Designing a minibinder for phosphoglycerate mutase-like protein 4

The target is phosphoglycerate mutase-like protein 4, from a flowering plant (Pentapetalae). Its site is built mostly from loops and helices and mixes charged, polar and nonpolar residues.

Target sequence: MAEADSSSVGSDYAEILVVRHGETVWNADGRIQGTLDVELNDAGRQQAAALGDRLSKDPKISLVYSSDLSRAYETAQIIASRCGGLKVVTDPDLRERHKGVLQGLAYHEIPKLYPEAYQAFLSGDTSKDFPGAEESLDQHYQRCTSSLQRIGNKHKGERVVVVTHGAVIHTLLRKGYPNDDFIGKIIPNTSIHVFHLYDDEKWTVKSLGDVSHLNQTEFL

Starting 87-residue binder: MSPEEIIEEMKEVLKKLLKSSDPNIREEIEEAIEKLDEIPEKAEKMSEKEIMDELKEVYMKFFFMVENGDNNELAKIALELEKILER

The predicted pose of the binder on its target:
Amino acid sequence: MAEADSSSVGSDYAEILVVRHGETVWNADGRIQGTLDVELNDAGRQQAAALGDRLSKDPKISLVYSSDLSRAYETAQIIASRCGGLKVVTDPDLRERHKGVLQGLAYHEIPKLYPEAYQAFLSGDTSKDFPGAEESLDQHYQRCTSSLQRIGNKHKGERVVVVTHGAVIHTLLRKGYPNDDFIGKIIPNTSIHVFHLYDDEKWTVKSLGDVSHLNQTEFL
Amino acid sequence: MSPEEIIEEMKEVLKKLLKSSDPNIREEIEEAIEKLDEIPEKAEKMSEKEIMDELKEVYMKFFFMVENGDNNELAKIALELEKILER
Repeated sequence: MAEADSSSVGSDYAEILVVRHGETVWNADGRIQGTLDVELNDAGRQQAAALGDRLSKDPKISLVYSSDLSRAYETAQIIASRCGGLKVVTDPDLRERHKGVLQGLAYHEIPKLYPEAYQAFLSGDTSKDFPGAEESLDQHYQRCTSSLQRIGNKHKGERVVVVTHGAVIHTLLRKGYPNDDFIGKIIPNTSIHVFHLYDDEKWTVKSLGDVSHLNQTEFL
Repeated sequence: MSPEEIIEEMKEVLKKLLKSSDPNIREEIEEAIEKLDEIPEKAEKMSEKEIMDELKEVYMKFFFMVENGDNNELAKIALELEKILER
């Protein structure tokens, strides 16, 4: 029986823990955030602290990357602090998808103001850009995947954390699953998704949706 | 699990969450329950694949709202439905 050291990262790939930011006031209120700079709430800070405490125990993390939006950056800062004061590097290519004119709206306002966008929400027609979006879906895909590949190339043999947003994580997971089996997986706040990134854009998803640092009763 | 059992488990989740959900989401939950109630009425005219596709459609409605809307209450509903459908 060959027993691999589960904490060991091989020299030919980077192990990247992709994390969704902690809960925000708008997550709790059901208001669309996108690229608006909404802050964590107290529950989100507690989630980030719990994640940081978990990660501080084992194995060693070299560095934390983050979106430059406050909710992701503060989550990353809390994690980094709990892991002994790691450096946090921001990357605006890790920002959430721009959601156009819908940004700032409560869910219940959308049917009144943008009935066609609301019907697309309900029918699953997310292939179209949101009205007023400042990026296309293709631009979103390219910036997300390029960012993670750059991080992977830089951190071969290392383990790093990347704090980002729901749509970014879905995009990264879709790249990691060649037949779209992954469409429809929920991304909870502070959930961990483990990628191994190799040369030539080879991505392996090793685990997903891990919220073991949270009290499951309170989360659900 | 049979499609009938899946339908009943999905309805149980949705009814539980209906009691605790804010008013802005209750209508979506009620519509999902109503759609689930309609499936047995037409099931004799549907293949098992067609039935499962409709069940996935109920789940995907919440998934897309979570993905686009970033809403924790919808995420809880979608996660429970996801667990049922993955079994």

All structures and binding changes here are computed, not measured. Each candidate edits the parent sequence, the best binder so far, and replaces it only by outranking it.

1. Problem: Is there any binding penalty from Asp70 to Asn with Ala78 to Gly? Solution: None is predicted, and no bonus either, so the parent stays. Binder loop residue 70 gives up its salt bridge to target Arg20 and its hydrogen bonds, and the binder shifts. Escaping the like charge of target Glu96 may offset those losses.

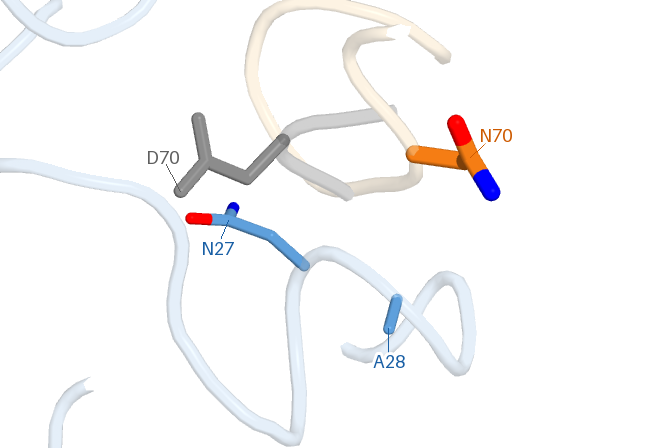
Asp70 to Asn near target Asn27 and Ala28, with the old side chain gray, the new one orange and target residues blue. Only one of the repeated predictions is pictured each time, with dashes for its possible hydrogen bonds; the text follows the consensus of the predictions, so the two can differ.

2. Problem: Do Glu28 to Leu, Lys61 to Leu, Phe63 to Asp and Ala75 to Tyr make the binder less effective? Solution: Yes, predicted binding is far weaker. No reliable complex emerges. Likely costs include Glu28's hydrogen bonds to target Tyr107 and Tyr118, and Phe63's packing against target His170, Gly184 and Lys185.

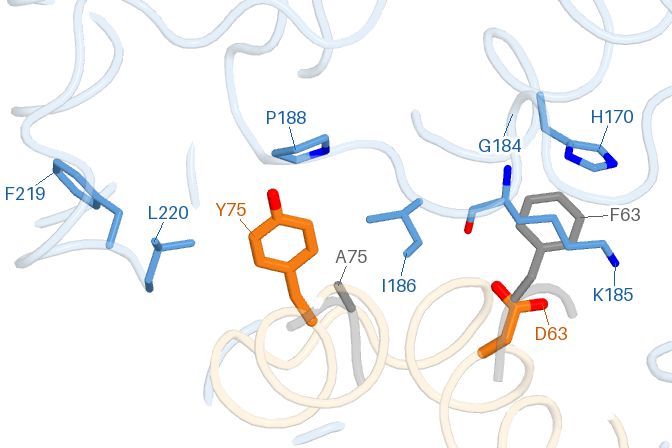
Phe63 to Asp and Ala75 to Tyr, with target His170, Gly184 and Ile186.

3. Problem: Is the binder worse after Asn24 to Tyr and Glu82 to Pro? Solution: Yes, it is predicted to bind far worse. Its placement becomes uncertain. Proline cannot reproduce Glu82's hydrogen bond to the target's Ile186 backbone and may distort the binder's fourth helix.

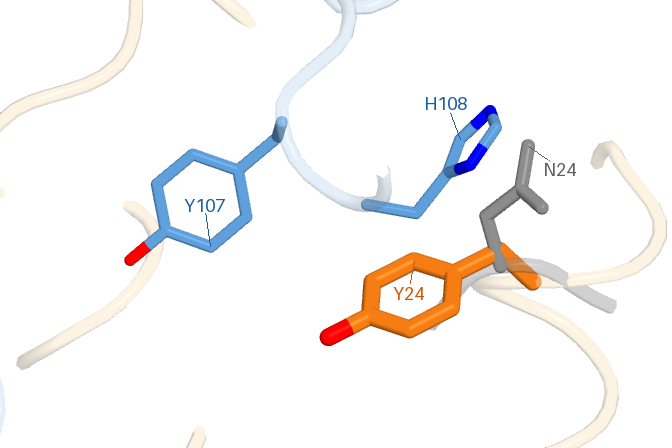
Asn24 to Tyr, with target Tyr107 and His108.

4. Problem: Where does Lys61 to Ser with Glu82 to Met land relative to the parent sequence? Solution: Far below it in predicted binding. The candidate finds no dependable position. Lys61 only grazes target Leu122 in the parent, so losing Glu82's polar contact seems the likelier cause.

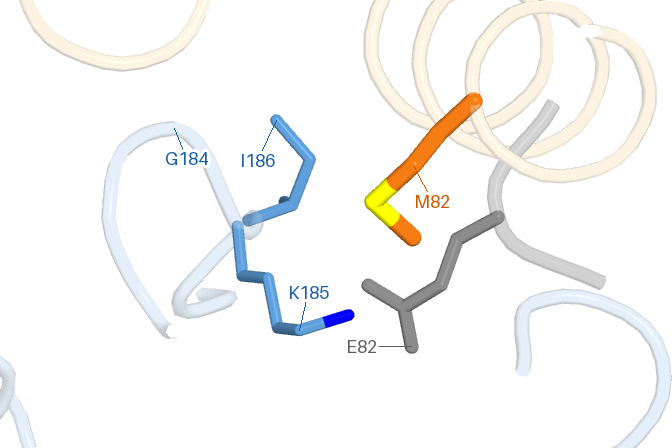
Glu82 to Met, with target Gly184, Lys185 and Ile186.

5. Problem: Would Phe63 to Arg, Phe64 to Asn, Val66 to Tyr and Glu82 to Ser be an upgrade? Solution: No, a predicted downgrade. Arg63 merely brushes target Ile183 and the like-charged Lys185, and Ser82 makes no lasting contact. Binder positions 64 and 66 keep their partners, which points toward the other two edits.

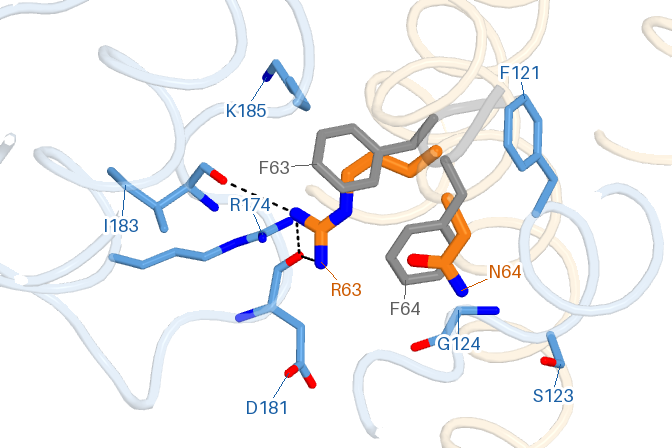
Phe63 to Arg and Phe64 to Asn, with target Gly124, Ile183 and Lys185.

6. Problem: Does a candidate with Phe63 to Gly, Phe64 to Trp, Asn68 to His and Leu79 to Asp bind better or worse? Solution: Predicted binding drops steeply. The new contacts cannot be trusted, but glycine removes a packed ring, and aspartate puts charge where the parent's Leu79 meets nonpolar target Ile186 and Leu220.

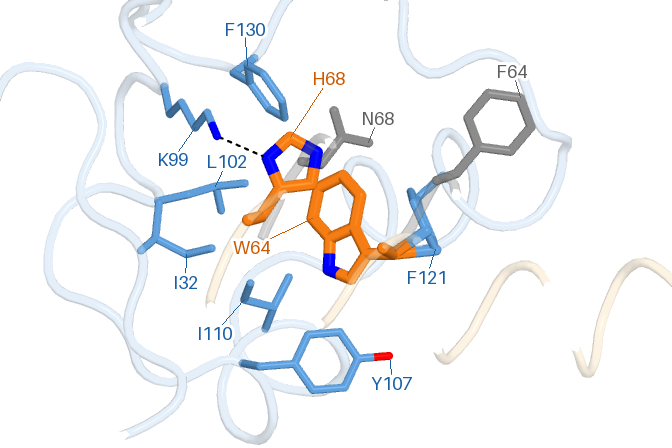
Asn68 to His and Phe64 to Trp, with target Lys99, Phe121 and Phe130.

7. Problem: Is there any penalty from Glu28 to Arg with Phe64 to Val? Solution: Yes, a large predicted one. The bound arrangement is unresolved. Arginine cannot accept hydrogen bonds from the target's tyrosines as Glu28 does, and valine may fall short of target Gly124, where Phe64 rests.

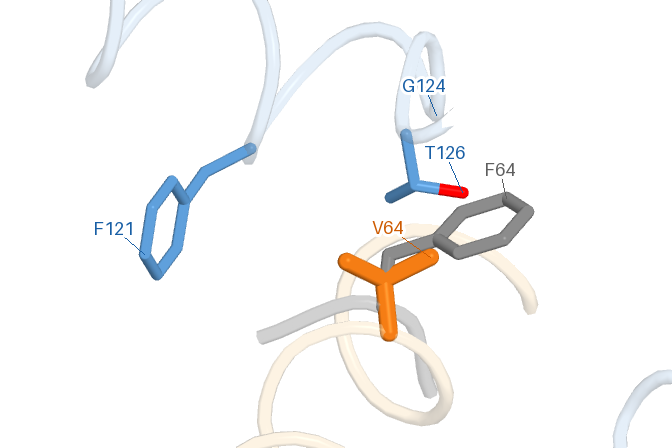
Phe64 to Val, overlaid on the parent complex near target Phe121, Gly124 and Thr126.

8. Problem: Do Val13 to Ala, Asn24 to Val, Phe63 to Ser and Asn68 to Val make the binder less effective? Solution: Yes, modelled binding is weaker. The binder shifts, Ser63 keeps only target Gly184, and Val68 leaves target Lys99, Phe121 and Phe130 for Gly30, Ile32 and Tyr107. Val24 adds contact with target Tyr107, while binder position 13 stays off the interface.

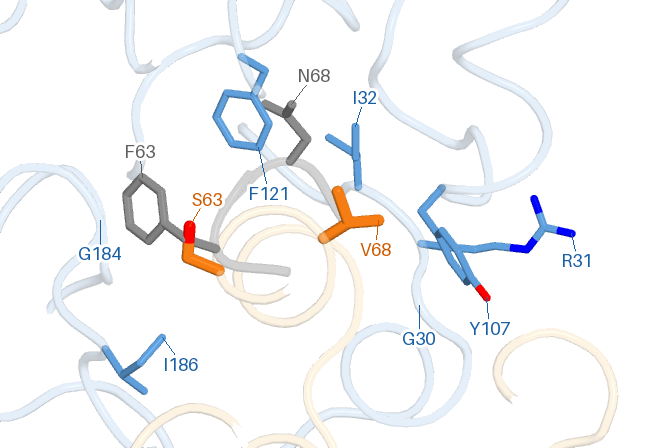
Asn68 to Val and Phe63 to Ser, with target Ile32, Tyr107 and Gly184.

9. Problem: Is the binder worse after Lys76 to Trp and Leu79 to Met? Solution: Yes, far worse in the prediction. No credible complex forms. Bulky tryptophan near target Phe219, or altered packing against target Ile186 and Leu220, could unseat the binder's fourth helix, though the contacts do not settle this.

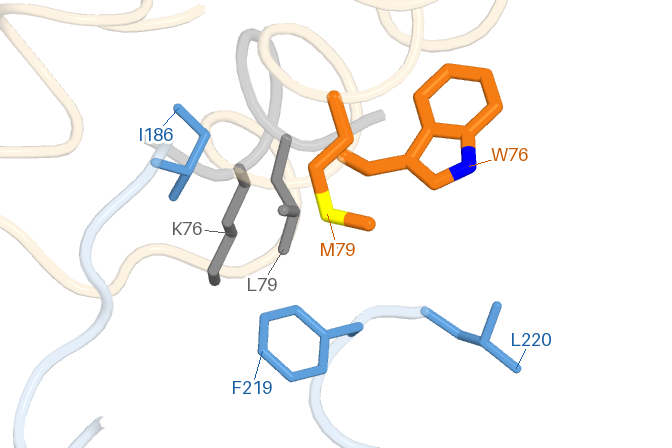
Leu79 to Met and Lys76 to Trp, with target Ile186, Phe219 and Leu220.

10. Problem: Where does Gly69 to Ser with Ala75 to Gln land relative to the parent sequence? Solution: Above it in predicted binding, and both edits carry forward. The original small residues hardly reach the target. Now Ser69 lies against target Tyr107, while Gln75 hydrogen-bonds to target Arg20 and rests on Ile186. Both plausibly fill unused space, though their contributions cannot be separated.

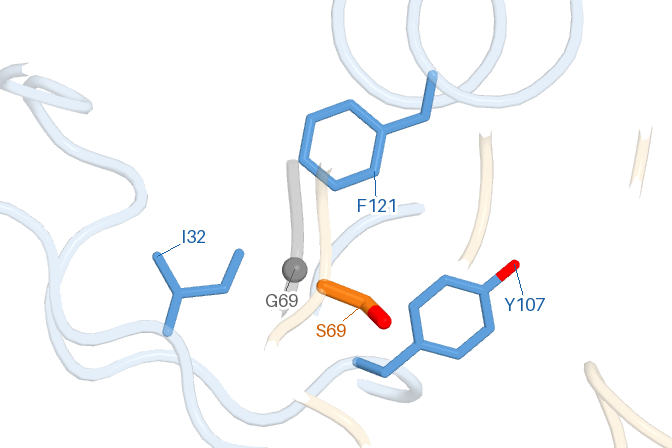
Gly69 to Ser, with target Ile32, Tyr107 and Phe121.

11. Problem: Would Tyr59 to Phe, Glu67 to His, Asp70 to Ala and Gln75 to Ala be an upgrade? Solution: No, a large predicted downgrade. The binder cannot be placed reliably. The edits strip groups that bond to the target's Gly184 backbone, Arg174 and Arg20, probably too many polar links to lose together.

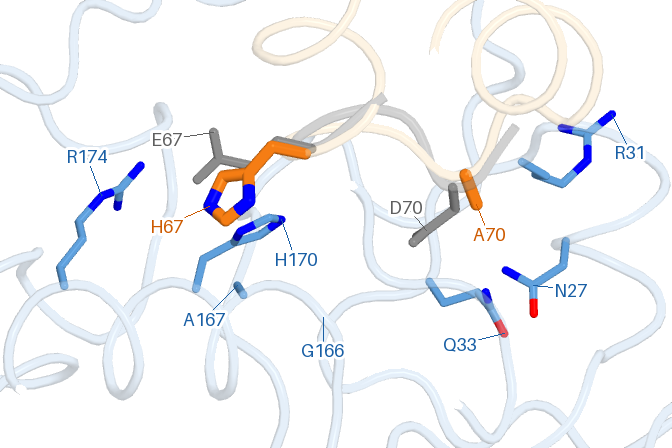
Asp70 to Ala and Glu67 to His, overlaid on the parent complex near target Asn27, His170 and Arg174.

12. Problem: Does a candidate with Phe63 to Leu, Phe64 to Trp, Gln75 to Phe and Leu79 to Val bind better or worse? Solution: Computed binding is far worse. Its docking is uncertain. Parent residues 63, 75 and 79 all touch target Ile186, and their replacements are nonpolar, suggesting that hydrophobicity alone is not enough there. Phe75 also cannot hydrogen-bond to target Arg20.

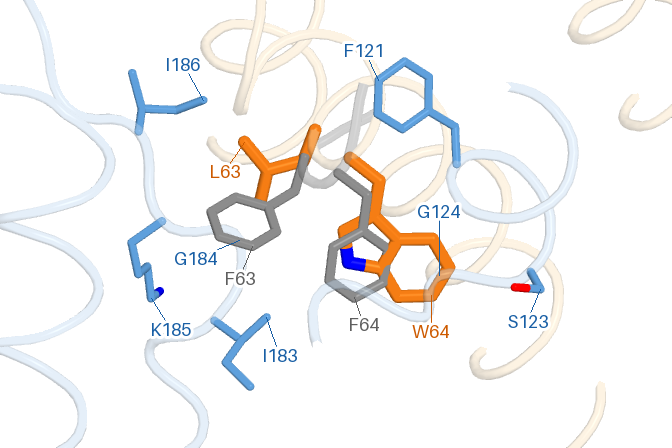
Phe63 to Leu and Phe64 to Trp, with target Gly124, Gly184 and Ile186.

13. Problem: Is there any penalty from Phe63 to Ser with Asn68 to Val? Solution: Yes, a large one is predicted. Ser63 only skims target Lys185 and Ile186, Val68 trades target Phe121 for Ile32, and the binder shifts. This pair, also present in candidate 8, is thus harmful by itself in this parent.

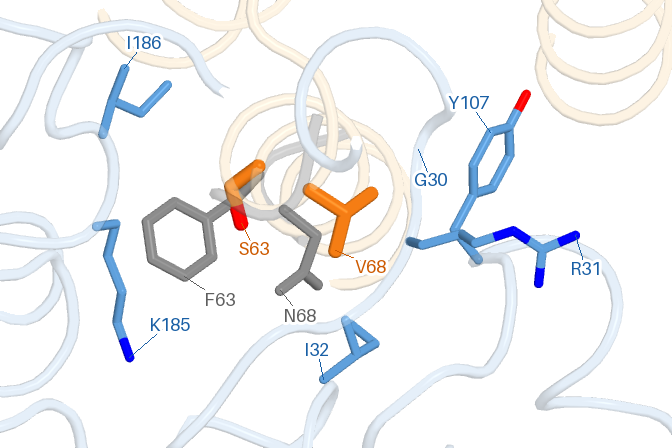
Asn68 to Val and Phe63 to Ser, with target Ile32, Lys185 and Ile186.

14. Problem: Do Asn24 to Thr, Glu67 to Ile, Asn71 to Ile and Ala78 to Gly make the binder less effective? Solution: No, it is predicted to be more effective, and all four edits carry forward. Thr24 settles against target Tyr107, His108, Pro111 and Tyr118, which Asn24 only grazes, and Ile71 also reaches that Tyr107. Ile67 keeps target His170 but loses the salt bridge to Arg174, and Gly78 loosens contact with target Ile186. The added packing presumably outweighs these losses.

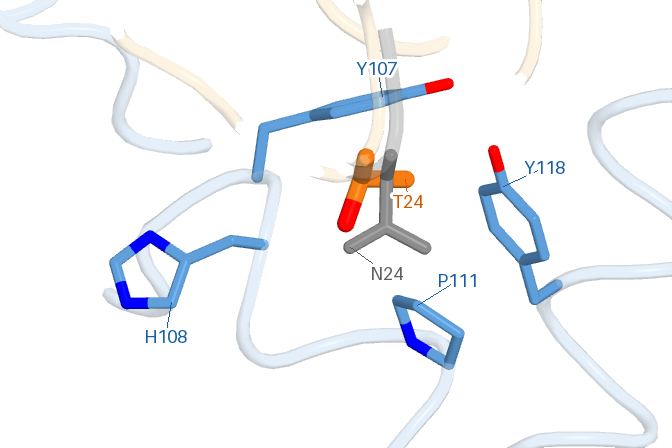
Asn24 to Thr, with target Tyr107, His108, Pro111 and Tyr118.

15. Problem: Is the binder worse after Glu28 to Lys, Leu79 to Val, Glu82 to Arg and Glu86 to Lys? Solution: Yes, it is expected to bind far worse. No trustworthy complex results. The parent's Glu82 and Glu86 both form salt bridges with target Lys185, so reversing their charges probably turns attraction into repulsion.

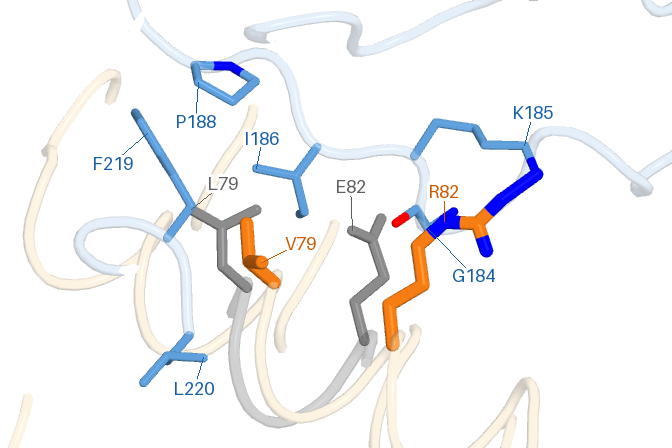
Glu82 to Arg and Leu79 to Val, with target Lys185, Ile186 and Pro188.

16. Problem: Where does a candidate with Phe63 to Tyr, Ile67 to Glu, Ser69 to Asp and Lys76 to Thr land? Solution: Far below the parent sequence in predicted binding. The contacts explain this poorly, since Tyr63 adds a hydrogen bond to target His170 and Glu67 regains target Arg174. Burying Asp69's charge against target Ile32 and Phe121 may be costly, as may reduced contact with target His108.

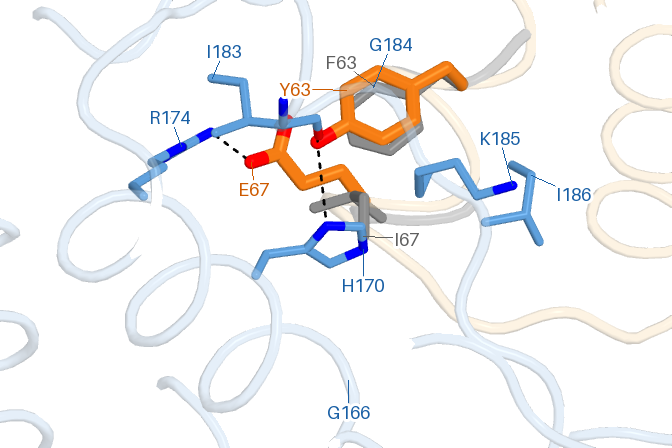
Phe63 to Tyr and Ile67 to Glu, with target His170 and Arg174.

17. Problem: Would Phe64 to Met, Ile67 to Gln, Gln75 to Asp and Glu82 to Gln be an upgrade? Solution: No, a predicted downgrade. Asp75 forms a salt bridge with target Arg20 but leaves Ile186 and Pro188. Gln82 loses the salt bridge to target Lys185, and Met64 loses target Ser123. The new charge pair apparently cannot compensate.

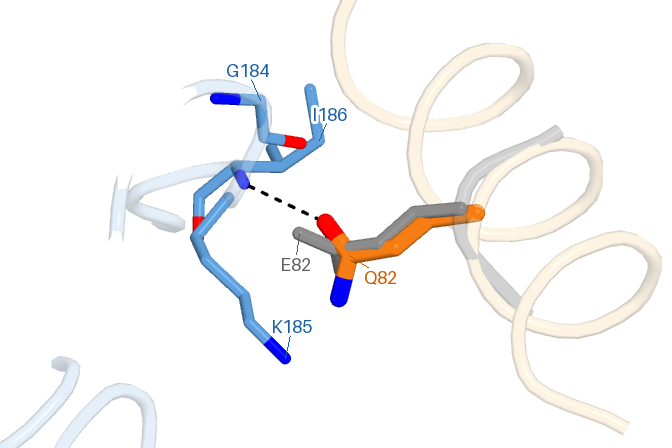
Glu82 to Gln, with target Gly184, Lys185 and Ile186.

The best design is candidate 14, which ranks far above the start in predicted binding and has a confidently modelled interface. It carries Asn24 to Thr, Glu67 to Ile, Gly69 to Ser, Asn71 to Ile, Ala75 to Gln and Ala78 to Gly.

Final sequence: MSPEEIIEEMKEVLKKLLKSSDPTIREEIEEAIEKLDEIPEKAEKMSEKEIMDELKEVYMKFFFMVINSDINELQKIGLELEKILER

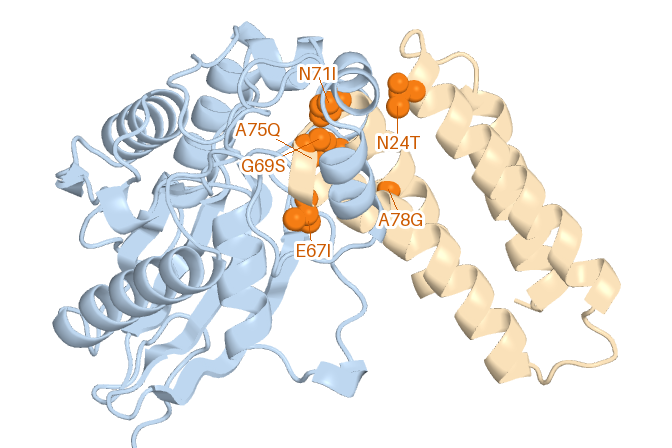
The final complex, with the target pale blue, the binder pale orange and side chains changed from the start as orange spheres.

The predictions favor a binder that covers two target patches, although grouped edits make each position's role an inference. Around target Gly184 to Pro188, they favor binder Phe63 and Leu79 for nonpolar packing, Gln75 to pack while reaching target Arg20, and glutamates at 82 and 86 facing target Lys185. Around target Tyr107, they favor compact Thr24 and Ser69 and nonpolar Ile71 on the binder, with Glu28 accepting a hydrogen bond from target Tyr118. Nearby, binder Phe64 and Asn68 hold target Gly124 and Phe121.

The predictions disfavor shrinking or charging binder position 63, replacing Glu28 or Glu82, and placing acids against nonpolar target surface at binder positions 69 or 79. Salt bridges from binder positions 67 and 70 appear more dispensable, and new polar bonds do not necessarily repay lost packing.